Interviewer: The target is a BclA C-terminal domain-containing protein from Fictibacillus.

Target sequence: MRKMIKAKKPKGSWKGFRHLQSKIYGSLNGTPADLTQALTGVNVDFVAAGPTYGMIANPDDDTITVKTPGAYDVTISLTNEFINTSRVFVQYSIFINEVMADASLFSFFKEQGEEPTASEESKTITLNLNANDVISVRPIVVGGPAAYYRDPTLVVKEAEVSLFS

Starting minibinder: SEESRRRMIEILRESTGGRTEEEYLLFAEIVQEVFAELPESASALEVLEEAHRRFMKAIAEANQ

Backbone model:
């Protein structure tokens, strides 16, 4: 079935329905080859901005700043590595303007004597954000010196909304 | 064990979730102290239980 959304040549298209509009998103990518120590209060370190539209992805500050208010899906992924047999744990959180976001906690644990481990975790939460809100991720509690991560990614993108109801 | 992991997650959430920056950083500092004080044979859960106990005492005293 033909839809008026296939072309926008005519000016005066129906203005209440705009599914040709680009989605808003931003991303940061980490260090695929290097382990980074998880340190309390230190942002997860990214080396480059990934695909970004309508936001500011800043790998130097390790933040993504949204420009437009709305609901956003925020996804943090990383590989946790515990590099020795010592007991160790780490808890991470997503932050909005340096304030811990609700329901954003995720943790890794290893008991004394257990073998070194690597485990992958991905956490997605949906947040209502205001213009100029700044997103970052960091450990808030670390027990022991053997907590590391690699291959972090942070993605912020506009949440899908139903246009019908 | 699954119960042990559940308890550790509970301690971490109670000691950091919904807390001010000053409060959860205090908990993080207490964790470092307890980690250094307990013998290496102590479990991660034992570290977190002791840290939680000290944290709750400190919070109660600060709110007086």
């Amino acid at each position: 079935m033909r839809k008026m959304i296939k072309a926008k040549k005519p000016k005066g298209s129906w203005k209440g329905f705009r599914h040709l509009q680009s989605k808003i998103y931003g991303s940061l990518n980490g260090t695929p080859a290097d382990l980074t120590q998880a340190l309390t209060g230190v942002n997860v370190d990214f080396v480059a901005a990934g695909p970004t539209y309508g936001m500011i992805a800043n790998p130097d500050d390790d933040t993504i700043t949204v420009k437009t208010p709305g609901a956003y899906d925020v996804t943090i992924s990383l590989t946790n590595e515990f590099i020795n047999t010592s007991r160790v744990f780490v808890q991470y959180s997503i932050f909005i303007n340096e304030v811990m976001a609700d329901a954003s906690l995720f943790s890794f644990f290893k008991e004394q004597g257990e073998e070194p481990t690597a485990s992958e975790e991905s956490k997605t939460i949906t947040l209502n954000l205001n213009a100029n809100d700044v997103i970052s991720v960091r450990p808030i509690v670390v027990g022991g010196p053997a907590a590391y991560y690699r291959d972090p990614t942070l993605v912020v993108k506009e949440a899908e909304v139903s246009l019908f109801s | 064990s699954e119960e042990s992991r559940r308890r550790m997650i509970e301690i971490l959430r109670e000691s950091t979730g919904g807390r001010t920056e000053e409060e959860y950083l205090l908990f993080a500092e207490i964790v470092q102290e307890v980690f250094a004080e307990l013998p290496e044979s102590a479990s991660a859960l034992e570290v977190l239980e002791e840290a939680h106990r000290r944290f709750m005492k400190a919070i109660a005293e600060a709110n007086q």

All structures and outcomes here are computed predictions, untested by experiment.

The first variant changes the binder's tyrosine 24 to glutamate, alanine 42 to glycine and leucine 48 to glutamate. Tyr24 rests on the target's Phe95, Met100 and Ile140, Ala42 grazes its Arg87, and Leu48 meets its Phe89. Should I expect a boost in binding?

Designer: No, expect a steep decline. No reliable pose emerges, possibly because two charges now face nonpolar patches, though the mutations' effects can't be separated. The starting design remains the baseline.

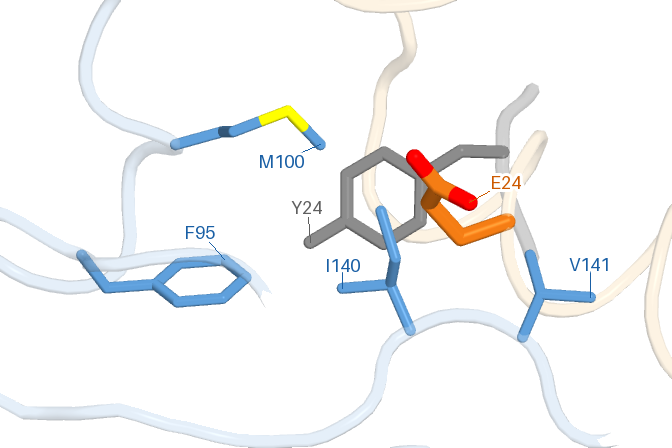
Tyrosine 24 to glutamate, overlaid on the earlier pose, with the old side chain gray, the new one orange, and target Phe95, Met100 and Ile140 blue. Here and below, any dashes link polar atoms that lie close in one sampled model; a bond that most other predictions lack is treated as absent in the text.

Interviewer: The binder's loop residue Gly17 brushes target Met100 and Leu105. Does glycine 17 to alanine improve recognition?

Designer: Yes, predicted recognition improves, and Ala17 joins the baseline. Its contacts stay just as faint, so they don't explain the gain. Alanine may make the loop less floppy.

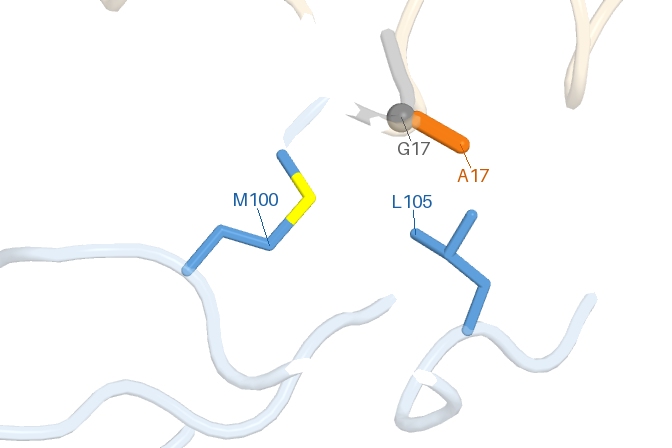
Glycine 17 to alanine, beside target Met100 and Leu105.

Interviewer: Leu12, in binder helix 1, lies against target Gln91, Phe109 and Val141. Rate leucine 12 to histidine as positive, negative or null for affinity.

Designer: Strongly negative, most likely. The binder's placement becomes uncertain. A polar ring probably fits poorly where leucine covers a largely hydrophobic surface.

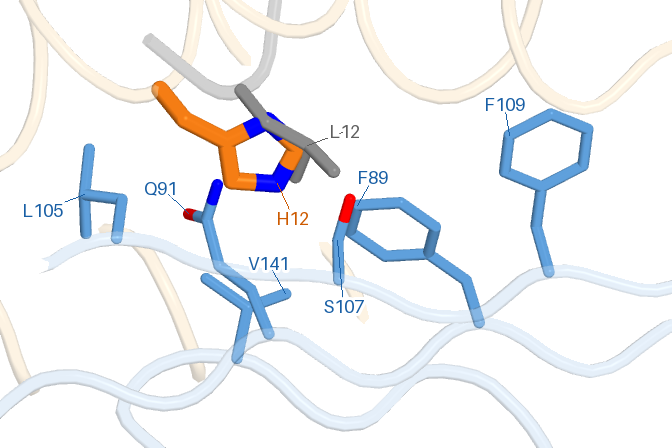
Leucine 12 to histidine, among target Gln91, Phe109 and Val141.

Interviewer: Phe35, in helix 2, contacts target Arg87, Phe89, Gly143 and Gly144. The binder's loop residue Ser41 has no lasting contact, while Ala44, in helix 3, touches target Phe89 and bonds through its backbone to Glu111. Should phenylalanine 35 to methionine, serine 41 to glycine and alanine 44 to leucine boost binding?

Designer: Yes, a boost is likely, and all three enter the baseline. Leu44 keeps the backbone hydrogen bond and spreads across target Arg87, Val88, Phe89, Phe109, Lys110 and Glu111. Met35 retains target Arg87 and Gly143, and Gly41 skims Arg87. Leucine plausibly fills space that alanine leaves empty, but this variant doesn't isolate its contribution.

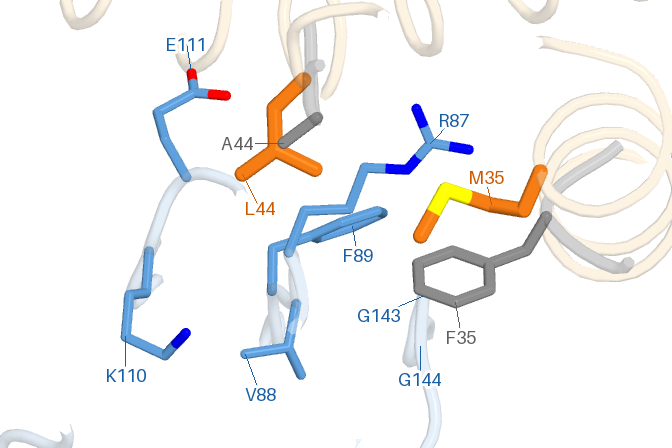
Alanine 44 to leucine and phenylalanine 35 to methionine, around target Arg87, Phe89 and Glu111.

Interviewer: Arg5, in helix 1, now leans on target Phe109, loop residue Arg19 grazes target Met100, and Leu44 holds its broad patch. Do arginine 5 to aspartate, arginine 19 to glutamate and leucine 44 to phenylalanine improve recognition?

Designer: No, modelled recognition worsens sharply, with no dependable pose. The ring may be too bulky, or the charge reversals may be responsible.

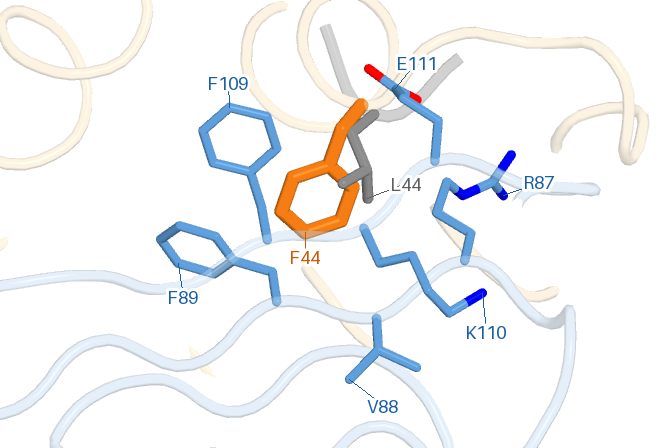
Leucine 44 to phenylalanine, near target Phe89, Phe109 and Glu111.

Interviewer: Gln32, in helix 2, only just reaches target Val142. How do you rate glutamine 32 to isoleucine for affinity?

Designer: Very negative, most likely. Ile32 gains target Val141, but the binder's Leu12 and Thr16 lose target Gln91, and Thr16 also leaves Ile140. The branched side chain may shift the binder at helix 1's expense.

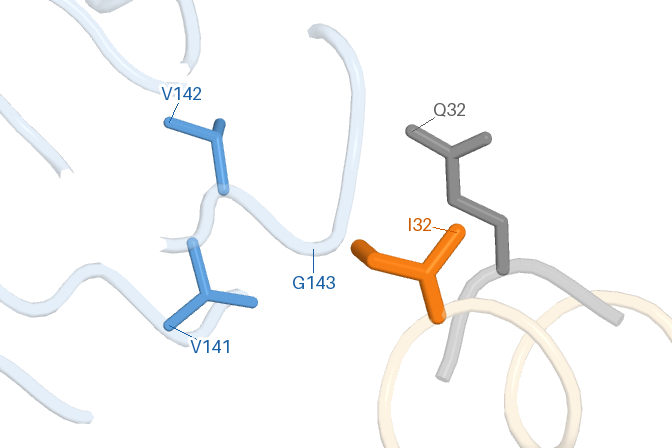
Glutamine 32 to isoleucine, beside target Val141, Val142 and Gly143.

Interviewer: Leu12 now covers target Phe89, Gln91 and Phe109, Leu44 shares both those rings, and Phe27, in helix 2, meets target Val141. Should I expect stronger binding from leucine 12 to serine, phenylalanine 27 to asparagine and leucine 44 to arginine?

Designer: No, expect a large drop. The binder finds no convincing placement, probably because so much hydrophobic surface turns polar at once.

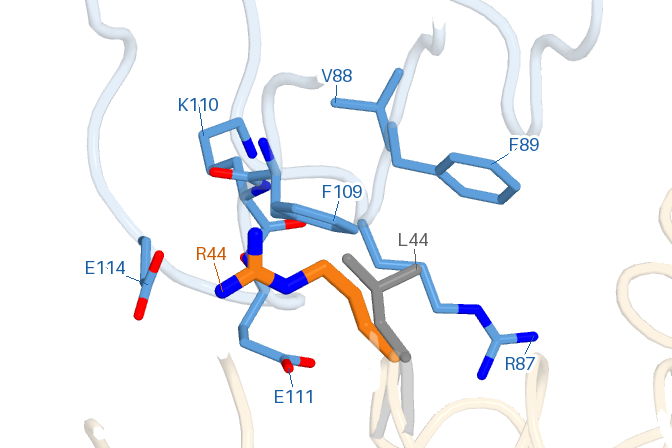
Leucine 44 to arginine, overlaid on the earlier pose near target Arg87, Phe89 and Glu111.

Interviewer: Arg19 brushes target Met100, Tyr24 covers target Phe95, Met100 and Ile140, and Phe27 sits on target Val141. Is recognition better with arginine 19 to isoleucine, tyrosine 24 to histidine and phenylalanine 27 to tyrosine?

Designer: No, it is predicted to worsen. Ile19 makes no stable contact, and Tyr27 keeps Val141. His24 hydrogen-bonds to the target's Ile140 backbone but gives up Phe95 and Met100, while binder Thr16 loses its bond to Gln91. The new bond may not repay those losses.

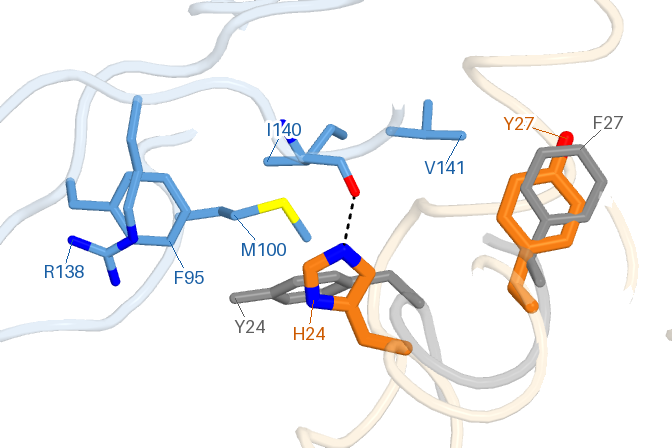
Tyrosine 24 to histidine and phenylalanine 27 to tyrosine, near target Phe95, Met100, Ile140 and Val141.

Interviewer: With Leu12 on target Phe89, Gln91 and Phe109, is leucine 12 to aspartate positive, negative or null for affinity?

Designer: Heavily negative, by prediction. Asp12 keeps Phe109 and hydrogen-bonds to target Gln91 and Ser107, but leaves Phe89, and binder Thr16 loses target Gln91 and Ile140. Stripping water from a charge probably costs more than these bonds return.

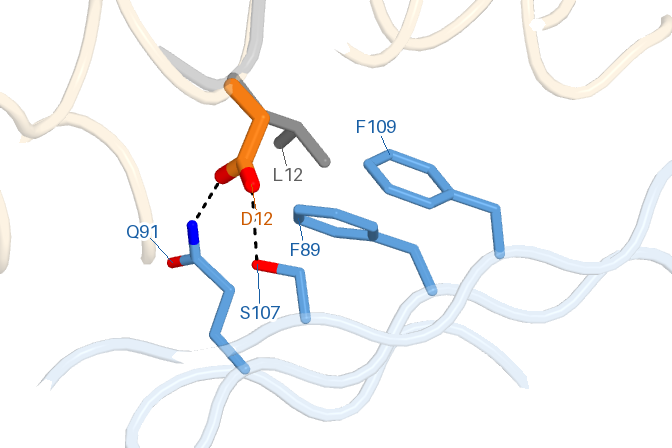
Leucine 12 to aspartate near target Phe89, Gln91, Ser107 and Phe109, with the old binder overlaid on the new pose.

Interviewer: Leu48, in helix 3, presses on target Phe89. Should leucine 48 to tyrosine boost binding?

Designer: No, expect a major decline. Tyr48 adds target Phe109 and a hydrogen bond to Gln91, yet binder Thr16 loses its own bond there, and Leu12 comes off Phe89. The larger ring seems to displace its neighbours.

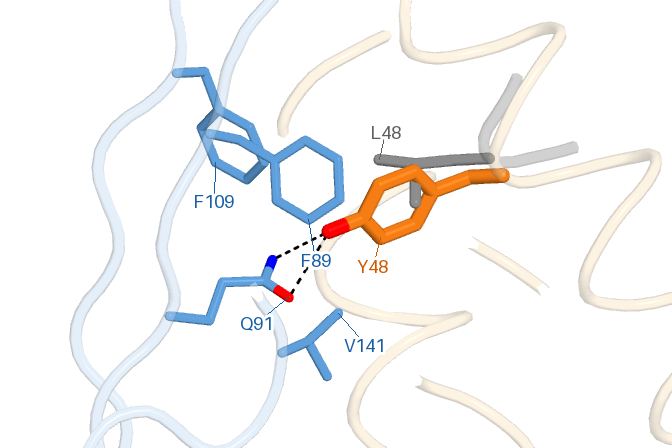
Leucine 48 to tyrosine, beside target Phe89, Gln91 and Phe109.

Interviewer: Ile9, in helix 1, rests against target Phe109. Does isoleucine 9 to phenylalanine confer better recognition?

Designer: No, computed recognition worsens. Phe9 still meets Phe109, but binder Arg5 no longer does, and Met35 and Ala42 lose contacts with target Arg87. The extra bulk may alter how the binder sits.

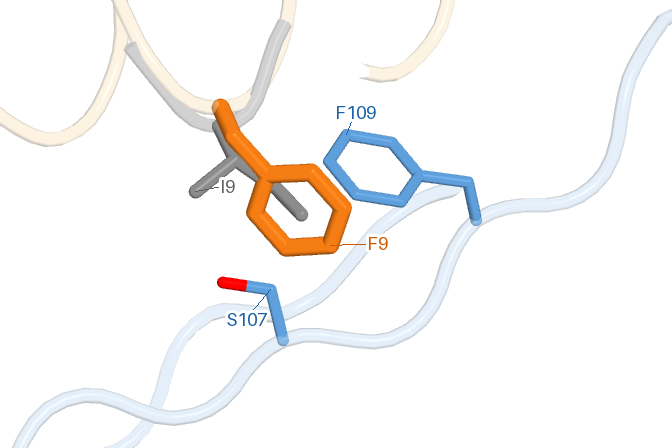
Isoleucine 9 to phenylalanine, near target Ser107 and Phe109.

Interviewer: Met8, in helix 1, shares target Phe109 with Leu12, and Met35 lies on target Arg87 and Gly143. Rate methionine 8 to lysine, leucine 12 to glutamine and methionine 35 to arginine for affinity.

Designer: Strongly negative, most likely, with no trustworthy pose. Losing Leu12 is a plausible cause given the earlier variants, though Arg35 might also repel target Arg87.

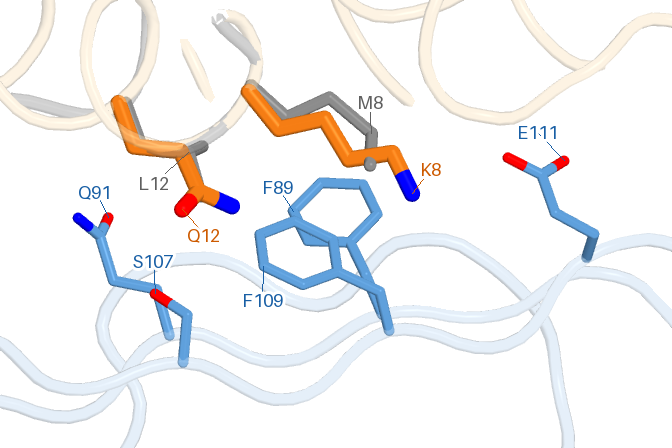
Leucine 12 to glutamine and methionine 8 to lysine, overlaid on the earlier pose near target Gln91, Phe109 and Glu111.

Interviewer: Back to Leu48 on target Phe89. Should I expect a boost from leucine 48 to lysine?

Designer: No, expect much weaker binding. Lys48 keeps Phe89 and adds target Phe109, so the contacts alone don't explain it. A charge may be costly to bury here.

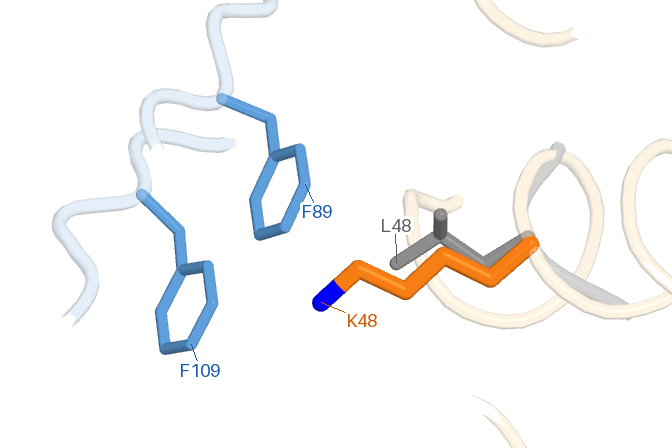
Leucine 48 to lysine, beside target Phe89 and Phe109.

Interviewer: Leu44 spans target Arg87 to Phe89 and Phe109 to Glu111. Does leucine 44 to glutamate improve recognition?

Designer: No, predicted recognition declines. Glu44 holds the first stretch and hydrogen-bonds to the target's Val88 backbone, but loses the second. Repulsion from target Glu111 may contribute.

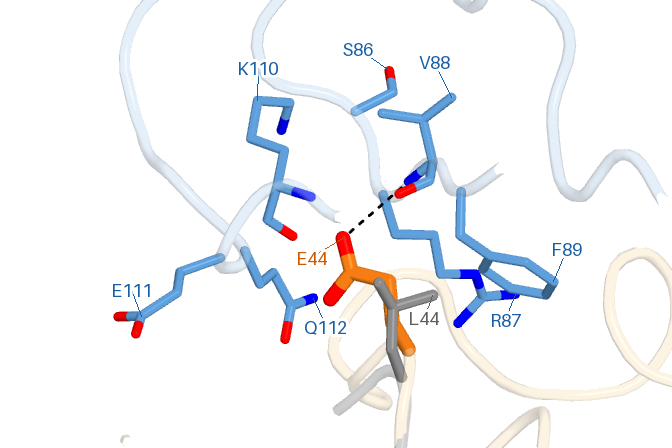
Leucine 44 to glutamate, among target Arg87, Val88, Phe89 and Glu111.

Interviewer: Met8 leans on target Phe109. How does methionine 8 to lysine alone rate for affinity?

Designer: Null, most likely, so the baseline keeps methionine. Lys8 retains Phe109 and forms a salt bridge with target Glu111, while binder Leu44 loses target Val88 and Lys110. Gains and losses may cancel.

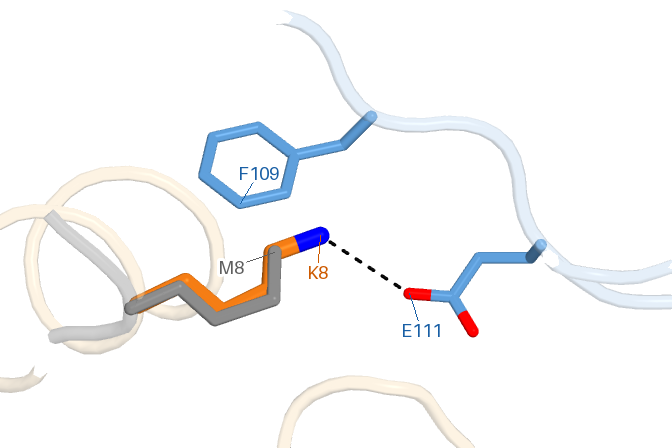
Methionine 8 to lysine, beside target Phe109 and Glu111.

Interviewer: Leu25, in helix 2, skims target Thr40, loop residue Leu38 grazes target Arg87, and Leu48 meets target Phe89. Should leucine 25 to methionine, leucine 38 to phenylalanine and leucine 48 to phenylalanine strengthen binding?

Designer: No, expect a sharp fall. Met25 reaches target Met100 and Ile140, and the new rings keep the old contacts. However, Tyr24 loses target Phe95, and Leu44 loses target Val88 and Lys110. Crowding is possible, but no single mutation can be blamed.

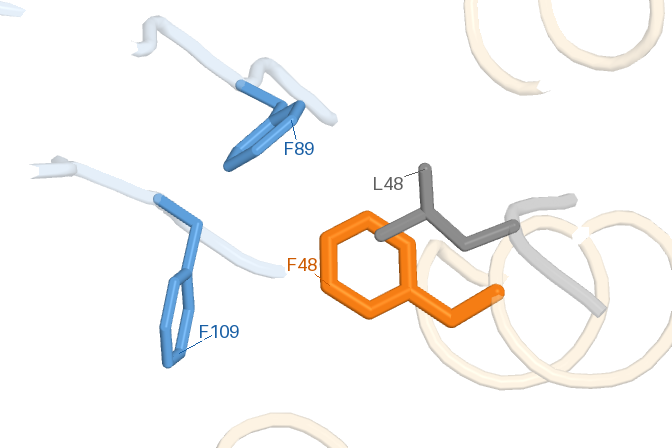
Leucine 48 to phenylalanine, near target Phe89 and Phe109.

Interviewer: Leu44 bridges the target stretches carrying Phe89 and Phe109. Does leucine 44 to glutamine improve recognition?

Designer: No, modelled recognition worsens. Gln44 hydrogen-bonds to the target backbone at Val88 and Lys110 but leaves Phe109, and binder Met35 and Pro39 lose their backbone bonds to Arg87. Since glutamine is neutral, lost nonpolar packing could explain both this result and glutamate's.

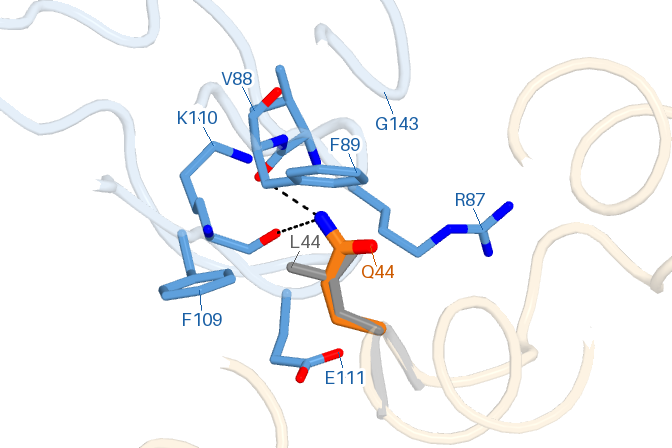
Leucine 44 to glutamine, among target Val88, Phe89, Phe109 and Lys110.

Interviewer: Met8 contacts target Phe109, while the binder's loop residues Leu38 and Ser43 brush target Arg87 and Glu111, respectively. Rate methionine 8 to valine, leucine 38 to aspartate and serine 43 to arginine for affinity.

Designer: Very negative, most likely. Val8 keeps Phe109, Asp38 makes a backbone hydrogen bond to Arg87, and Arg43 stays peripheral. Binder Leu12 slips off target Gln91 and Phe109, which may be the main cost, whichever mutation causes it.

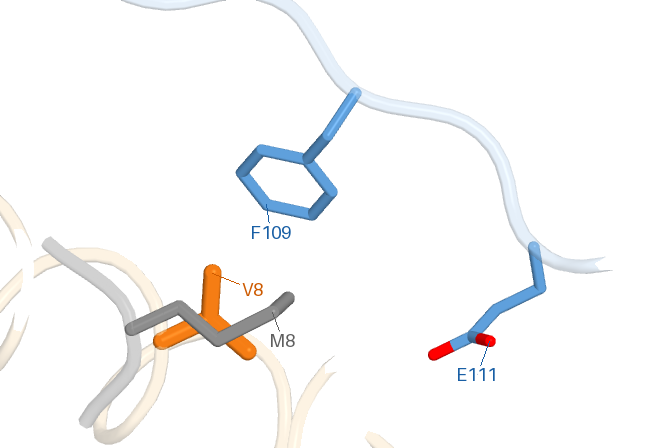
Methionine 8 to valine, beside target Phe109 and Glu111.

Interviewer: Met8 touches target Phe109, Tyr24 covers target Phe95, Met100 and Ile140, and Leu44 bridges the target's Phe89 and Phe109 stretches. Should methionine 8 to alanine, tyrosine 24 to glutamine and leucine 44 to alanine boost binding?

Designer: No, expect a large decline. Ala8 still reaches Phe109, but Gln24 merely grazes Met100, and Ala44's packing shrinks to target Arg87 and Phe89. Together, the smaller side chains probably cover too little nonpolar surface.

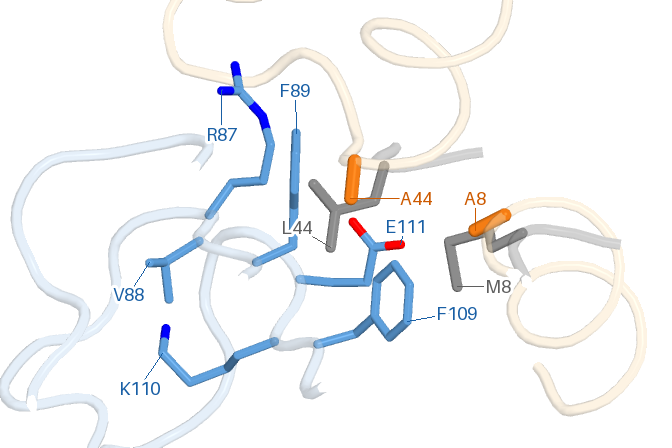
Leucine 44 to alanine and methionine 8 to alanine, near target Arg87, Phe89 and Phe109.

Interviewer: Which design comes out best overall?

Designer: The baseline carrying glycine 17 to alanine, phenylalanine 35 to methionine, serine 41 to glycine and alanine 44 to leucine. It is predicted to do far better than the start, with a confidently modelled interface.

Final sequence: SEESRRRMIEILRESTAGRTEEEYLLFAEIVQEVMAELPEGASLLEVLEEAHRRFMKAIAEANQ

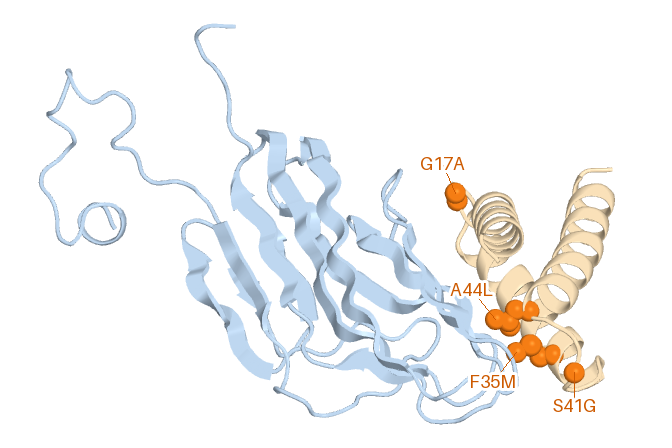
The final complex, with the target pale blue, the binder pale orange and the changed side chains as orange spheres.

Interviewer: What does this target want from a binder?

Designer: The predictions favor moderately sized aliphatic side chains over the target's Phe89 and Phe109, especially leucine at binder positions 12, 44 and 48 and isoleucine at 9. Position 8 accepts methionine or lysine. They also favor keeping Tyr24 on target Phe95, Met100 and Ile140, although that position never changes alone. Around this core, the favored design has Thr16 hydrogen-bonded to target Gln91, backbone bonds from Met35 and the following loop to target Arg87, and alanine at 17.

They disfavor polar or charged replacements for the three leucines, aromatic bulk at 9 or 48, and isoleucine at 32. An added hydrogen bond or contact seldom appears to help when it disturbs the existing packing.